# Binder variants against acireductone dioxygenase

The target is acireductone dioxygenase from Ciona intestinalis.

Target sequence: MVRAWRILQEETDDPRDALYSDESVSLEQLAQVGVEYFKFDADTFEQNDDYLKLKNNRGYSYSDTISVSRATLPDFDAKIKSFFEEHLHTDDEIRFILDGSGYFDVRDLDGRQLRDCWIRIECVKGDLLVLPSGIYHRFTLDKKDYIKALRLFIGVPVWTPHNRPADSMKERLDYVSKYLTATT

Starting binder sequence: LKGLDFEKFSDEERIEFLFEHGLNERILDRAAQGKTSDQIIDELSKETDLSKKQLRVLVLFVRKNIHF

The predicted pose of the binder on its target:
């Protein structure tokens, strides 16, 4: 079962600190911000009927594998810094964790109103997360300093990050319309 | 293919070529296994009609543009 919690601490010396809090976040609450979760065996998923059904139903027609470690990723320090900048994408972000672990942070909602705080999602081997187009998010390794993930895409990959502020982009406006309430 | 000069391609043209020929994921999968750029270039030069010079441009481009 995936673990998620609200980050209550505004500052940290190391972004890879877990920053645990007593404010746990459920899968139902993650769905309210548009985040979806699936679990598959990372060693056998390619023959798993439920995985293949998900892939076909969502139209994930392209995939690749990325490893984030000092040994396998050129320009590691600059890259991990860029992953932690708050941003959005114009496509859904689908990541299936094949090995290692890390944290995905997504912006929280309070009664469908945008909050200026983070939900931290711990992901480990076998976790599949779908972050919707237009959600503000960031990624960090934990102190194990390693993650390997399958990235899934609908068609030709578009993974260009758009750093916040990006509030005028169509995909952000669509996200806001779908998940935030009308003005109050 | 040996006549193509990928140094003259735009980023969009490189991406289109990589996707059409299934090269992007082949480069990334080897990189994820811990192979160096030189190892990836050498292996793909034996599996494709591309020269090592051509592959160096594409391999370095793919690896420079890795996003999580």
């Amino acid at each position: 079962m995936v673990r998620a919690w609200r980050i209550l601490q505004e500052e940290t010396d190391d972004p890879r600190d877990a920053l645990y809090s007593d404010e746990s976040v459920s899968l139902e609450q993650l769905a309210q911000v548009g985040v979806e979760y699936f679990k598959f065996d990372a060693d056998t998923f390619e023959q798993n009927d439920d995985y293949l059904k998900l892939k076909n139903n969502r139209g994930y027609s392209y995939s690749d594998t990325i490893s984030v470690s000092r040994a396998t990723l050129p320009d590691f320090d600059a890259k991990i810094k860029s992953f932690f900048e708050e941003h959005l994408h114009t496509d859904d972000e689908i990541r299936f964790i094949l090995d290692g672990s890390g944290y995905f942070d997504v912006r929280d909602l309070d009664g469908r109103q945008l909050r200026d705080c983070w939900i931290r999602i711990e992901c480990v081997k076998g976790d599949l997360l779908v972050l919707p187009s237009g959600i503000y998010h960031r990624f960090t390794l934990d102190k194990k300093d390693y993650i390997k993930a399958l990235r899934l895409f609908i068609g030709v990959p578009v993974w260009t990050p758009h750093n916040r502020p990006a509030d005028s982009m169509k995909e952000r406006l669509d996200y806001v319309s779908k998940y935030l309430t009308a003005t109050t | 293919l040996k006549g193509l000069d990928f140094e003259k391609f735009s980023d969009e043209e490189r991406i289109e070529f990589l996707f059409e020929h299934g090269l992007n994921e082949r480069i990334l999968d080897r990189a994820a296994q811990g192979k160096t750029s030189d190892q990836i270039i050498d292996e793909l030069s034996k599996e494709t009609d591309l020269s090592k010079k051509q592959l160096r441009v594409l391999v370095l481009f793919v690896r420079k543009n890795i996003h999580f």

All structures and binding effects here are computed predictions, not experimental measurements.

## The binder's tail and neighboring helices

Does Asn65Phe, in the binder's fourth helix, strengthen predicted binding? No, it is predicted to get far weaker. Asn65 only grazes target Lys79 and Trp159, yet with phenylalanine the binder cannot be placed reliably. Such light contacts do not explain the loss.

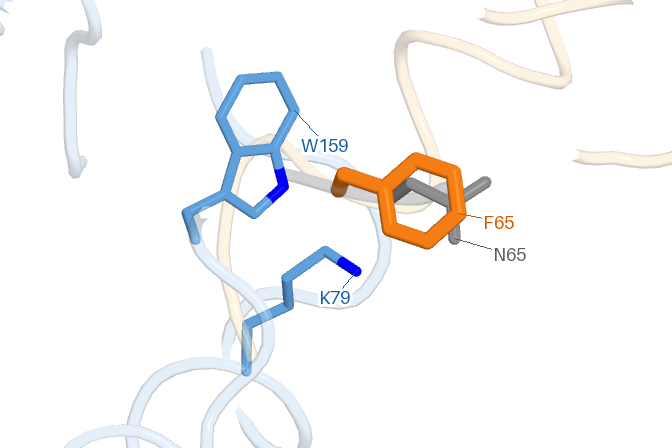
Asn65Phe is overlaid on the earlier pose, with the old side chain gray, the new one orange, and target Lys79 and Trp159 blue. These views use one predicted model apiece and draw its polar contacts as dashes; the text follows the consensus of the predictions, so the two can differ.

How does Ala32Met in the second helix, with His67Met in the tail, compare with the starting design? Predicted affinity matches it closely. Position 32 shifts from target Thr65 to Ser67. Met67 keeps histidine's packing against target Trp159 and Pro161 and its backbone hydrogen bond to Arg151. Added contacts elsewhere bring no clear benefit, and neither replacement is kept.

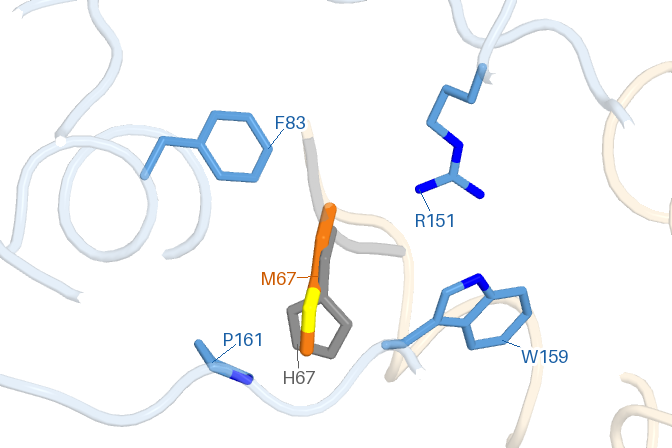
His67Met is shown with target Phe83, Arg151, Trp159 and Pro161.

What word describes the predicted effect of Asn24Asp with Phe68Tyr? Decline, and a large one. Binder Asn24 hydrogen-bonds to target Tyr62, while the terminal Phe68 fills a hydrophobic target pocket that includes Phe83, Phe104 and Phe139. The variant has no dependable pose. Burying a hydroxyl or adding a charge could be responsible.

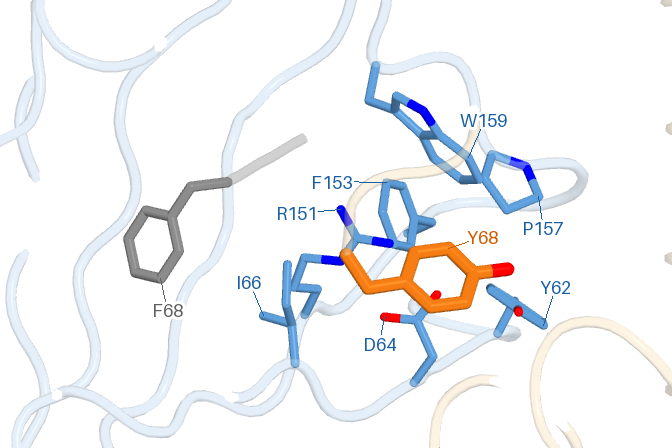
Phe68Tyr is overlaid on the earlier pose, with target Tyr62, Ile66, Arg151 and Phe153.

Could Leu28Ala with His67Arg boost predicted binding? No, it likely reduces it. In the second helix, Leu28 rests against target Asp64, which alanine hardly reaches. Arg67 trades target Trp159 for Phe83 and a hydrogen bond to His87. Lost packing may outweigh these gains, though neither replacement is tested alone.

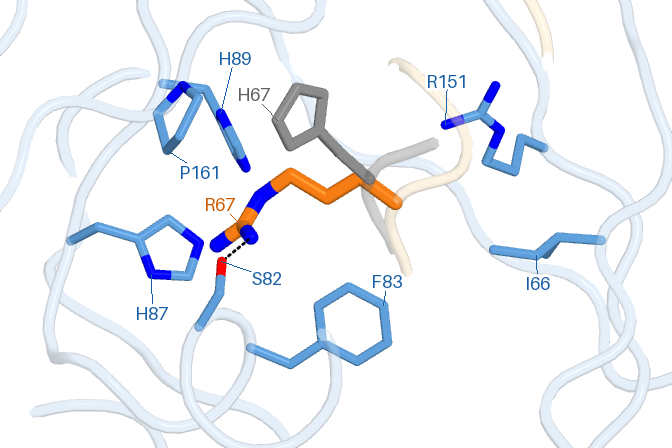
His67Arg is shown with target Phe83, His87, Arg151 and Pro161.

Does Leu28Tyr with Ile66Thr strengthen modelled binding? No, it gets far weaker, with no reliable placement. Beforehand, binder Leu28 touches target Asp64, and binder Ile66 nestles against the target's Ile66 and Leu73. Threonine may be too small and polar for that patch, or tyrosine too bulky at 28.

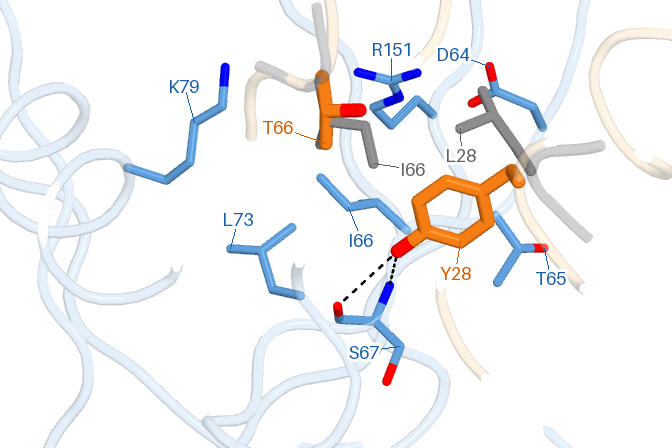
Ile66Thr and Leu28Tyr are shown with target Asp64, Ile66 and Leu73.

How does Lys64Asn compare with the best design so far, still the starting one? Its predicted affinity falls short. Either residue at this fourth-helix position makes a backbone hydrogen bond to target Lys79, so the contacts offer no explanation. Asparagine's lower tendency to form helices may matter.

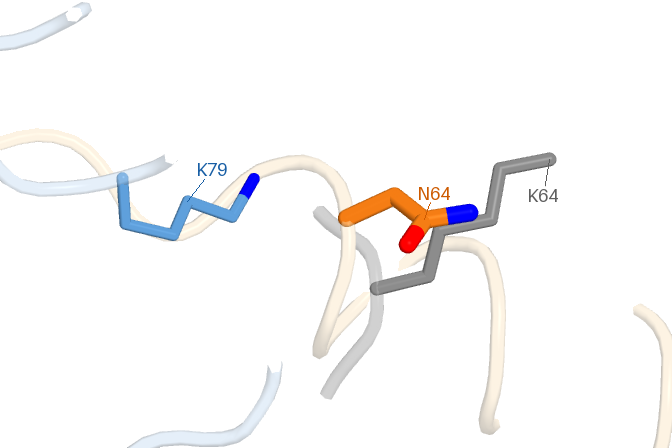
Lys64Asn is shown with target Lys79.

What is expected from Glu25Phe with His67Asn? Decline, by a wide margin. Glu25, in the second helix, lies against target Tyr62 and Asp64, and His67 against target Trp159 and Pro161. The variant's position is too uncertain to trace the loss to either replacement.

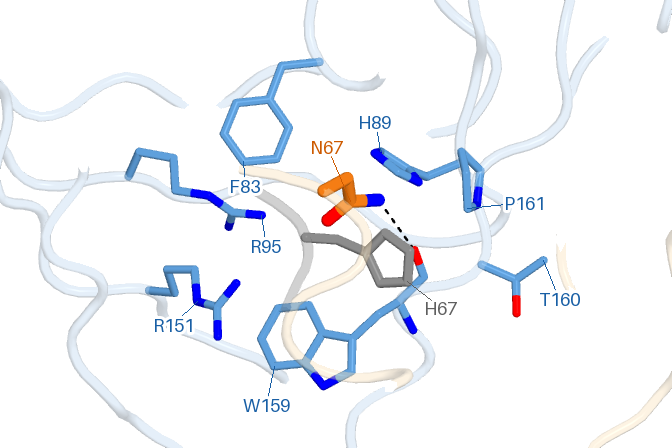
His67Asn is shown with target Phe83, Arg151, Trp159 and Pro161.

Could Phe68Arg boost computed affinity? No, it likely reduces it sharply. Phenylalanine occupies the hydrophobic pocket, whereas the arginine variant finds no convincing pose. A charged side chain is probably too costly to bury among these aromatic and aliphatic groups.

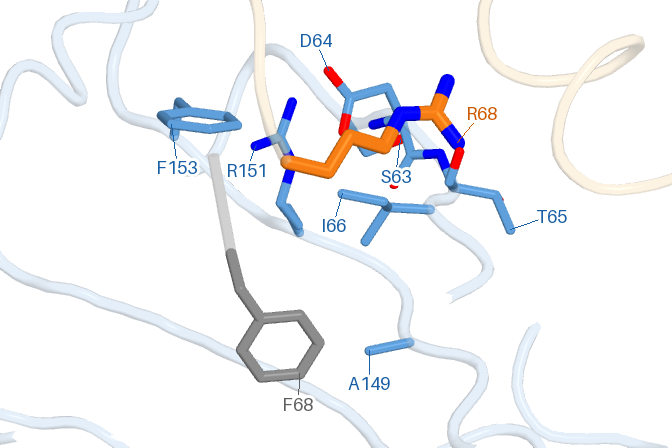
Phe68Arg is overlaid on the earlier pose, with target Asp64, Ile66, Ala149 and Arg151.

Does Glu25Tyr with His67Asp strengthen predicted binding? No, it gets weaker. Tyr25 loses glutamate's contacts with target Tyr62 and Asp64. Asp67 keeps the backbone bond to target Arg151 but leaves Trp159 and Pro161 for Phe83, a nonpolar neighbor that may suit its charge poorly. Either replacement could contribute.

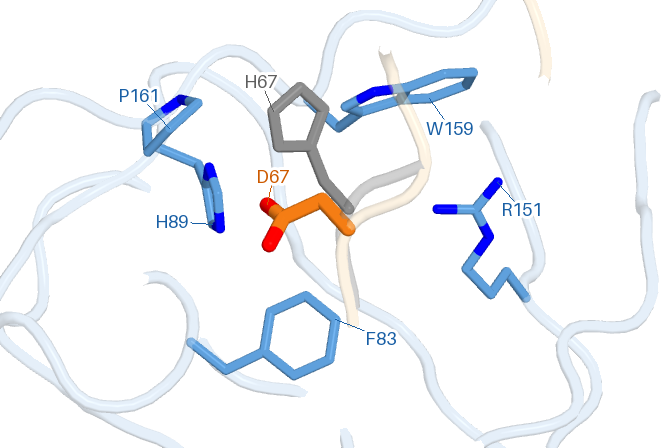
His67Asp is shown with target Phe83, Arg151, Trp159 and Pro161.

## The target's Pro74 loop and hydrophobic pocket

How does Glu12Lys with Ala31Phe compare with the starting design? It outperforms it in predicted affinity, and both replacements carry forward. Position 12, in the first helix, has no lasting target contact either way. In the second helix, Ala31 merely brushes target Thr72, while Phe31 reaches target Pro74. Binder Arg63 also gains a salt bridge to target Asp75. Aromatic rings pack well against proline, a plausible cause that this pair does not isolate.

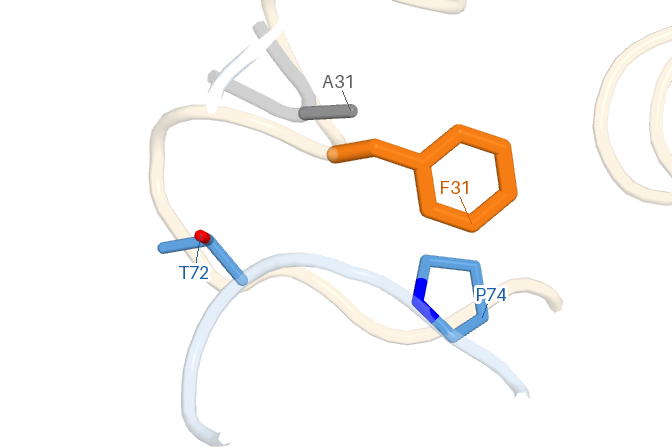
Ala31Phe is shown with target Thr72 and Pro74.

Which word sums up the predicted effect of Phe31Tyr with Phe68Ile? Improvement, and both are kept. Tyr31 preserves the contact with target Pro74. Ile68 touches less of the pocket but retains target Phe83, Phe139 and a backbone hydrogen bond to Arg95. These contacts do not explain the gain.

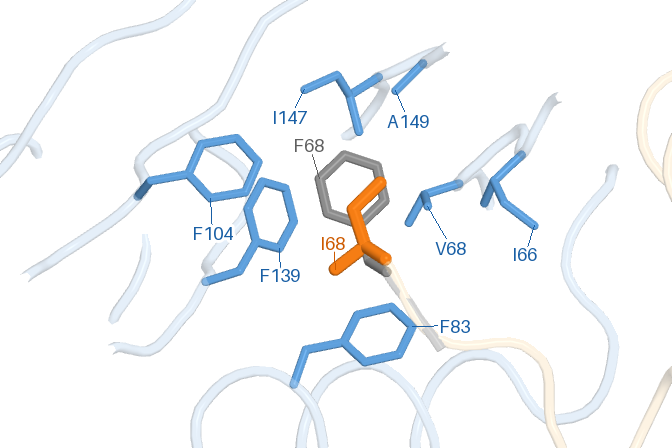
Phe68Ile is shown with target Phe83, Phe104, Phe139 and Ile147.

## The target strand around Asp64

Could Leu28Glu with Asn65Val boost predicted binding? No, it likely reduces it greatly. Leu28 lies against target Asp64 and Ile66. Glutamate forms a salt bridge with target Arg151 but sits near the like charge of Asp64, which may repel it. Position 65 exchanges packing against target Trp159 for a backbone hydrogen bond, and binder Ile15 loses contact with that tryptophan.

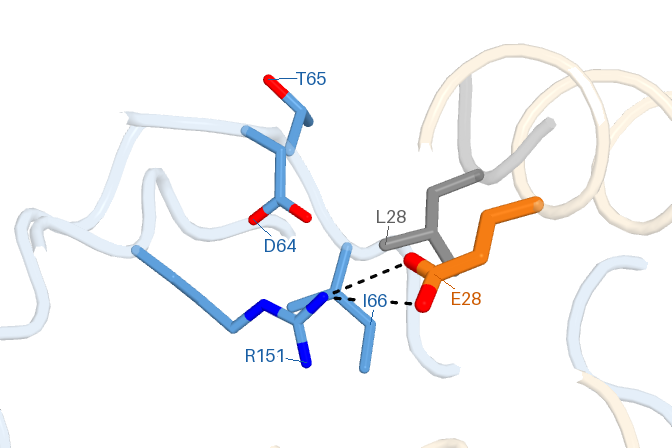
Leu28Glu is shown with target Asp64, Thr65, Ile66 and Arg151.

Does Glu25Gln strengthen modelled binding? Yes, it does, giving a new best design so far. Glu25 contacts target Tyr62 and Asp64, whereas Gln25 packs against target Thr65 and hydrogen-bonds to its backbone. Contacts also shift in the binder's first helix, where Lys12 and Ile15 gain target Val156 and Phe19 loses it. The neutral amide probably relieves repulsion from Asp64 while still forming a hydrogen bond.

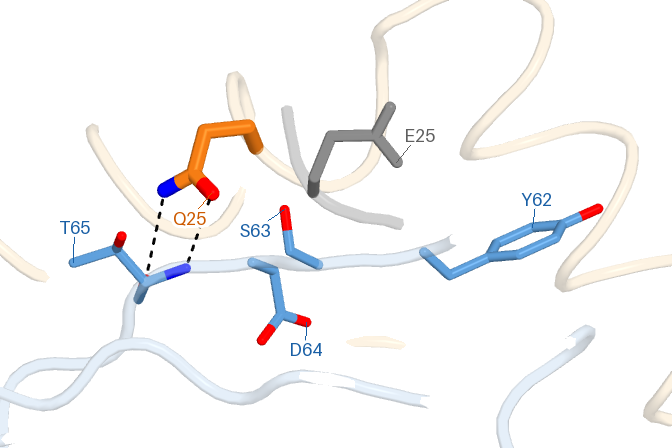
Glu25Gln is shown with target Tyr62, Ser63, Asp64 and Thr65.

## The pocket and surrounding surfaces

How does Ile68Met compare with the best design so far? It matches it closely in predicted affinity, so isoleucine stays. Methionine keeps the existing contacts and adds target Val68, Phe104, Ile147 and Ala149. Touching more of this pocket apparently brings no extra benefit.

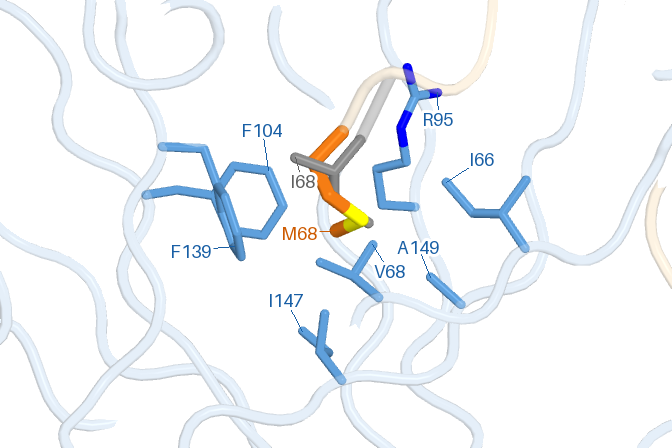
Ile68Met is shown with target Val68, Phe104, Phe139, Ile147 and Ala149.

What verdict fits the computed effect of Lys12Phe with Ile66Trp? Decline. Position 12 touches target Val156 either way. Trp66 keeps isoleucine's partners and adds target Ser67, Val68 and Phe83, but binder Asn65 loses its backbone bond to target Arg151. The large ring may nudge the tail out of place.

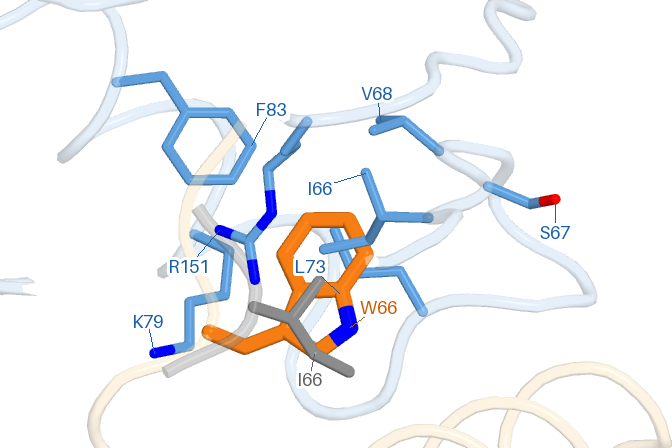
Ile66Trp is shown with target Ile66, Ser67, Val68, Leu73 and Phe83.

Could Phe19Pro with Ile68Asn boost predicted affinity? No, it likely falls steeply. Pro19 keeps target Tyr62 but loses Pro157, and may distort the first helix. Asn68 gains a hydrogen bond to target His87 but loses Ile66 and puts a polar group against Phe83 and Phe139. Both replacements could be costly.

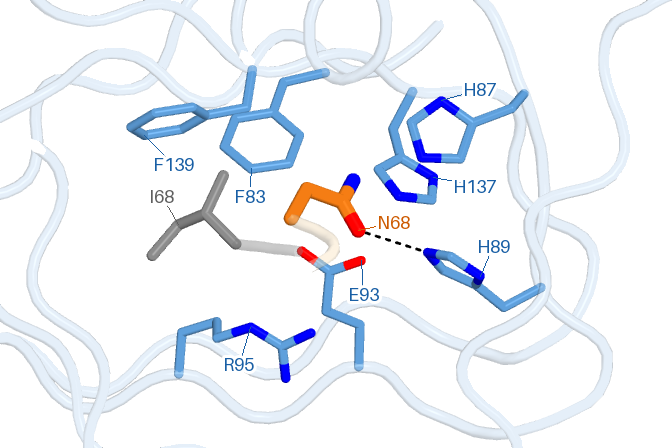
Ile68Asn is shown with target Phe83, His87, Arg95 and Phe139.

Does Gln25Ala with Leu28Tyr strengthen predicted binding? No, it gets far weaker. Ala25 gives up the hydrogen bond and packing with target Thr65. Tyr28 stays against target Asp64 and bonds to Arg151 but leaves Ile66, while binder Asn65 loses its own bond to that arginine. Both variants with Tyr28 fare badly, hinting at a poor fit, though each carries another replacement.

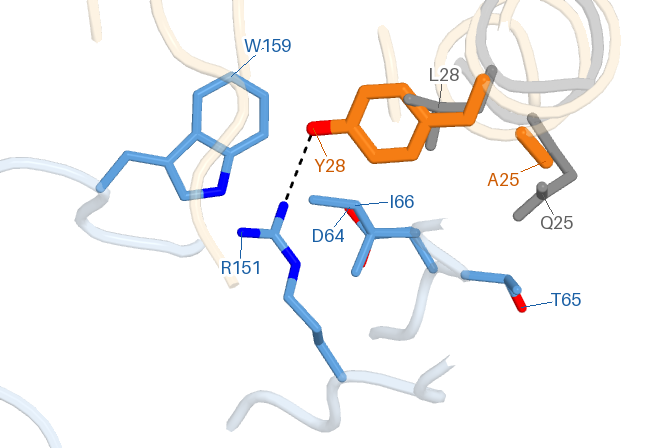
Leu28Tyr and Gln25Ala are shown with target Asp64, Thr65, Ile66 and Arg151.

How does His67Trp with Ile68Phe compare with the best design so far? Predicted affinity is about level, and neither is kept. Trp67 adds target Ser82, His89 and Pro161 to histidine's contacts. Phe68 touches more of the pocket but loses the backbone bond to target Arg95, so gains and losses may cancel.

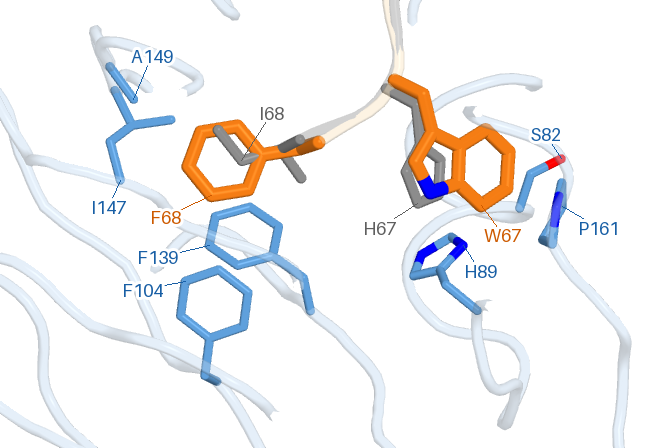
Ile68Phe and His67Trp are shown with target Ser82, His89, Phe104, Phe139 and Pro161.

## The whole interface

The best design overall carries Glu12Lys, Glu25Gln, Ala31Tyr and Phe68Ile, and is predicted to bind far better than the start.

Final sequence: LKGLDFEKFSDKERIEFLFEHGLNQRILDRYAQGKTSDQIIDELSKETDLSKKQLRVLVLFVRKNIHI

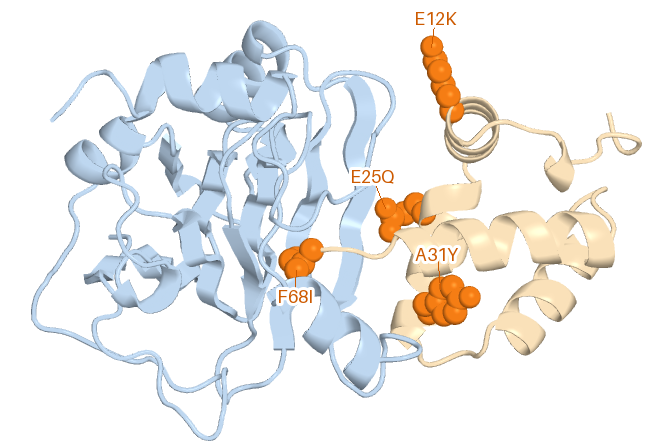
The final complex shows the target in pale blue and the binder in pale orange, with side chains that differ from the start as orange spheres.

The predictions favor a binder whose fourth helix and tail make backbone hydrogen bonds to target Lys79, Arg95 and Arg151, with a hydrophobic residue at 68 against target Phe83 and Phe139. Isoleucine, methionine and phenylalanine all serve there, while variants with arginine, asparagine or tyrosine fare badly. They also favor keeping binder Lys64, Asn65 and Ile66, and tolerate histidine, methionine or tryptophan at 67.

On the other helices, the predictions favor keeping Phe19, with neutral, hydrogen-bonding glutamine at 25, leucine at 28, and an aromatic ring at 31 facing target Pro74. They suggest avoiding negative charge near target Asp64, proline at binder position 19, and large rings at 25, 28, 65 or 66, although much of this evidence comes from paired replacements.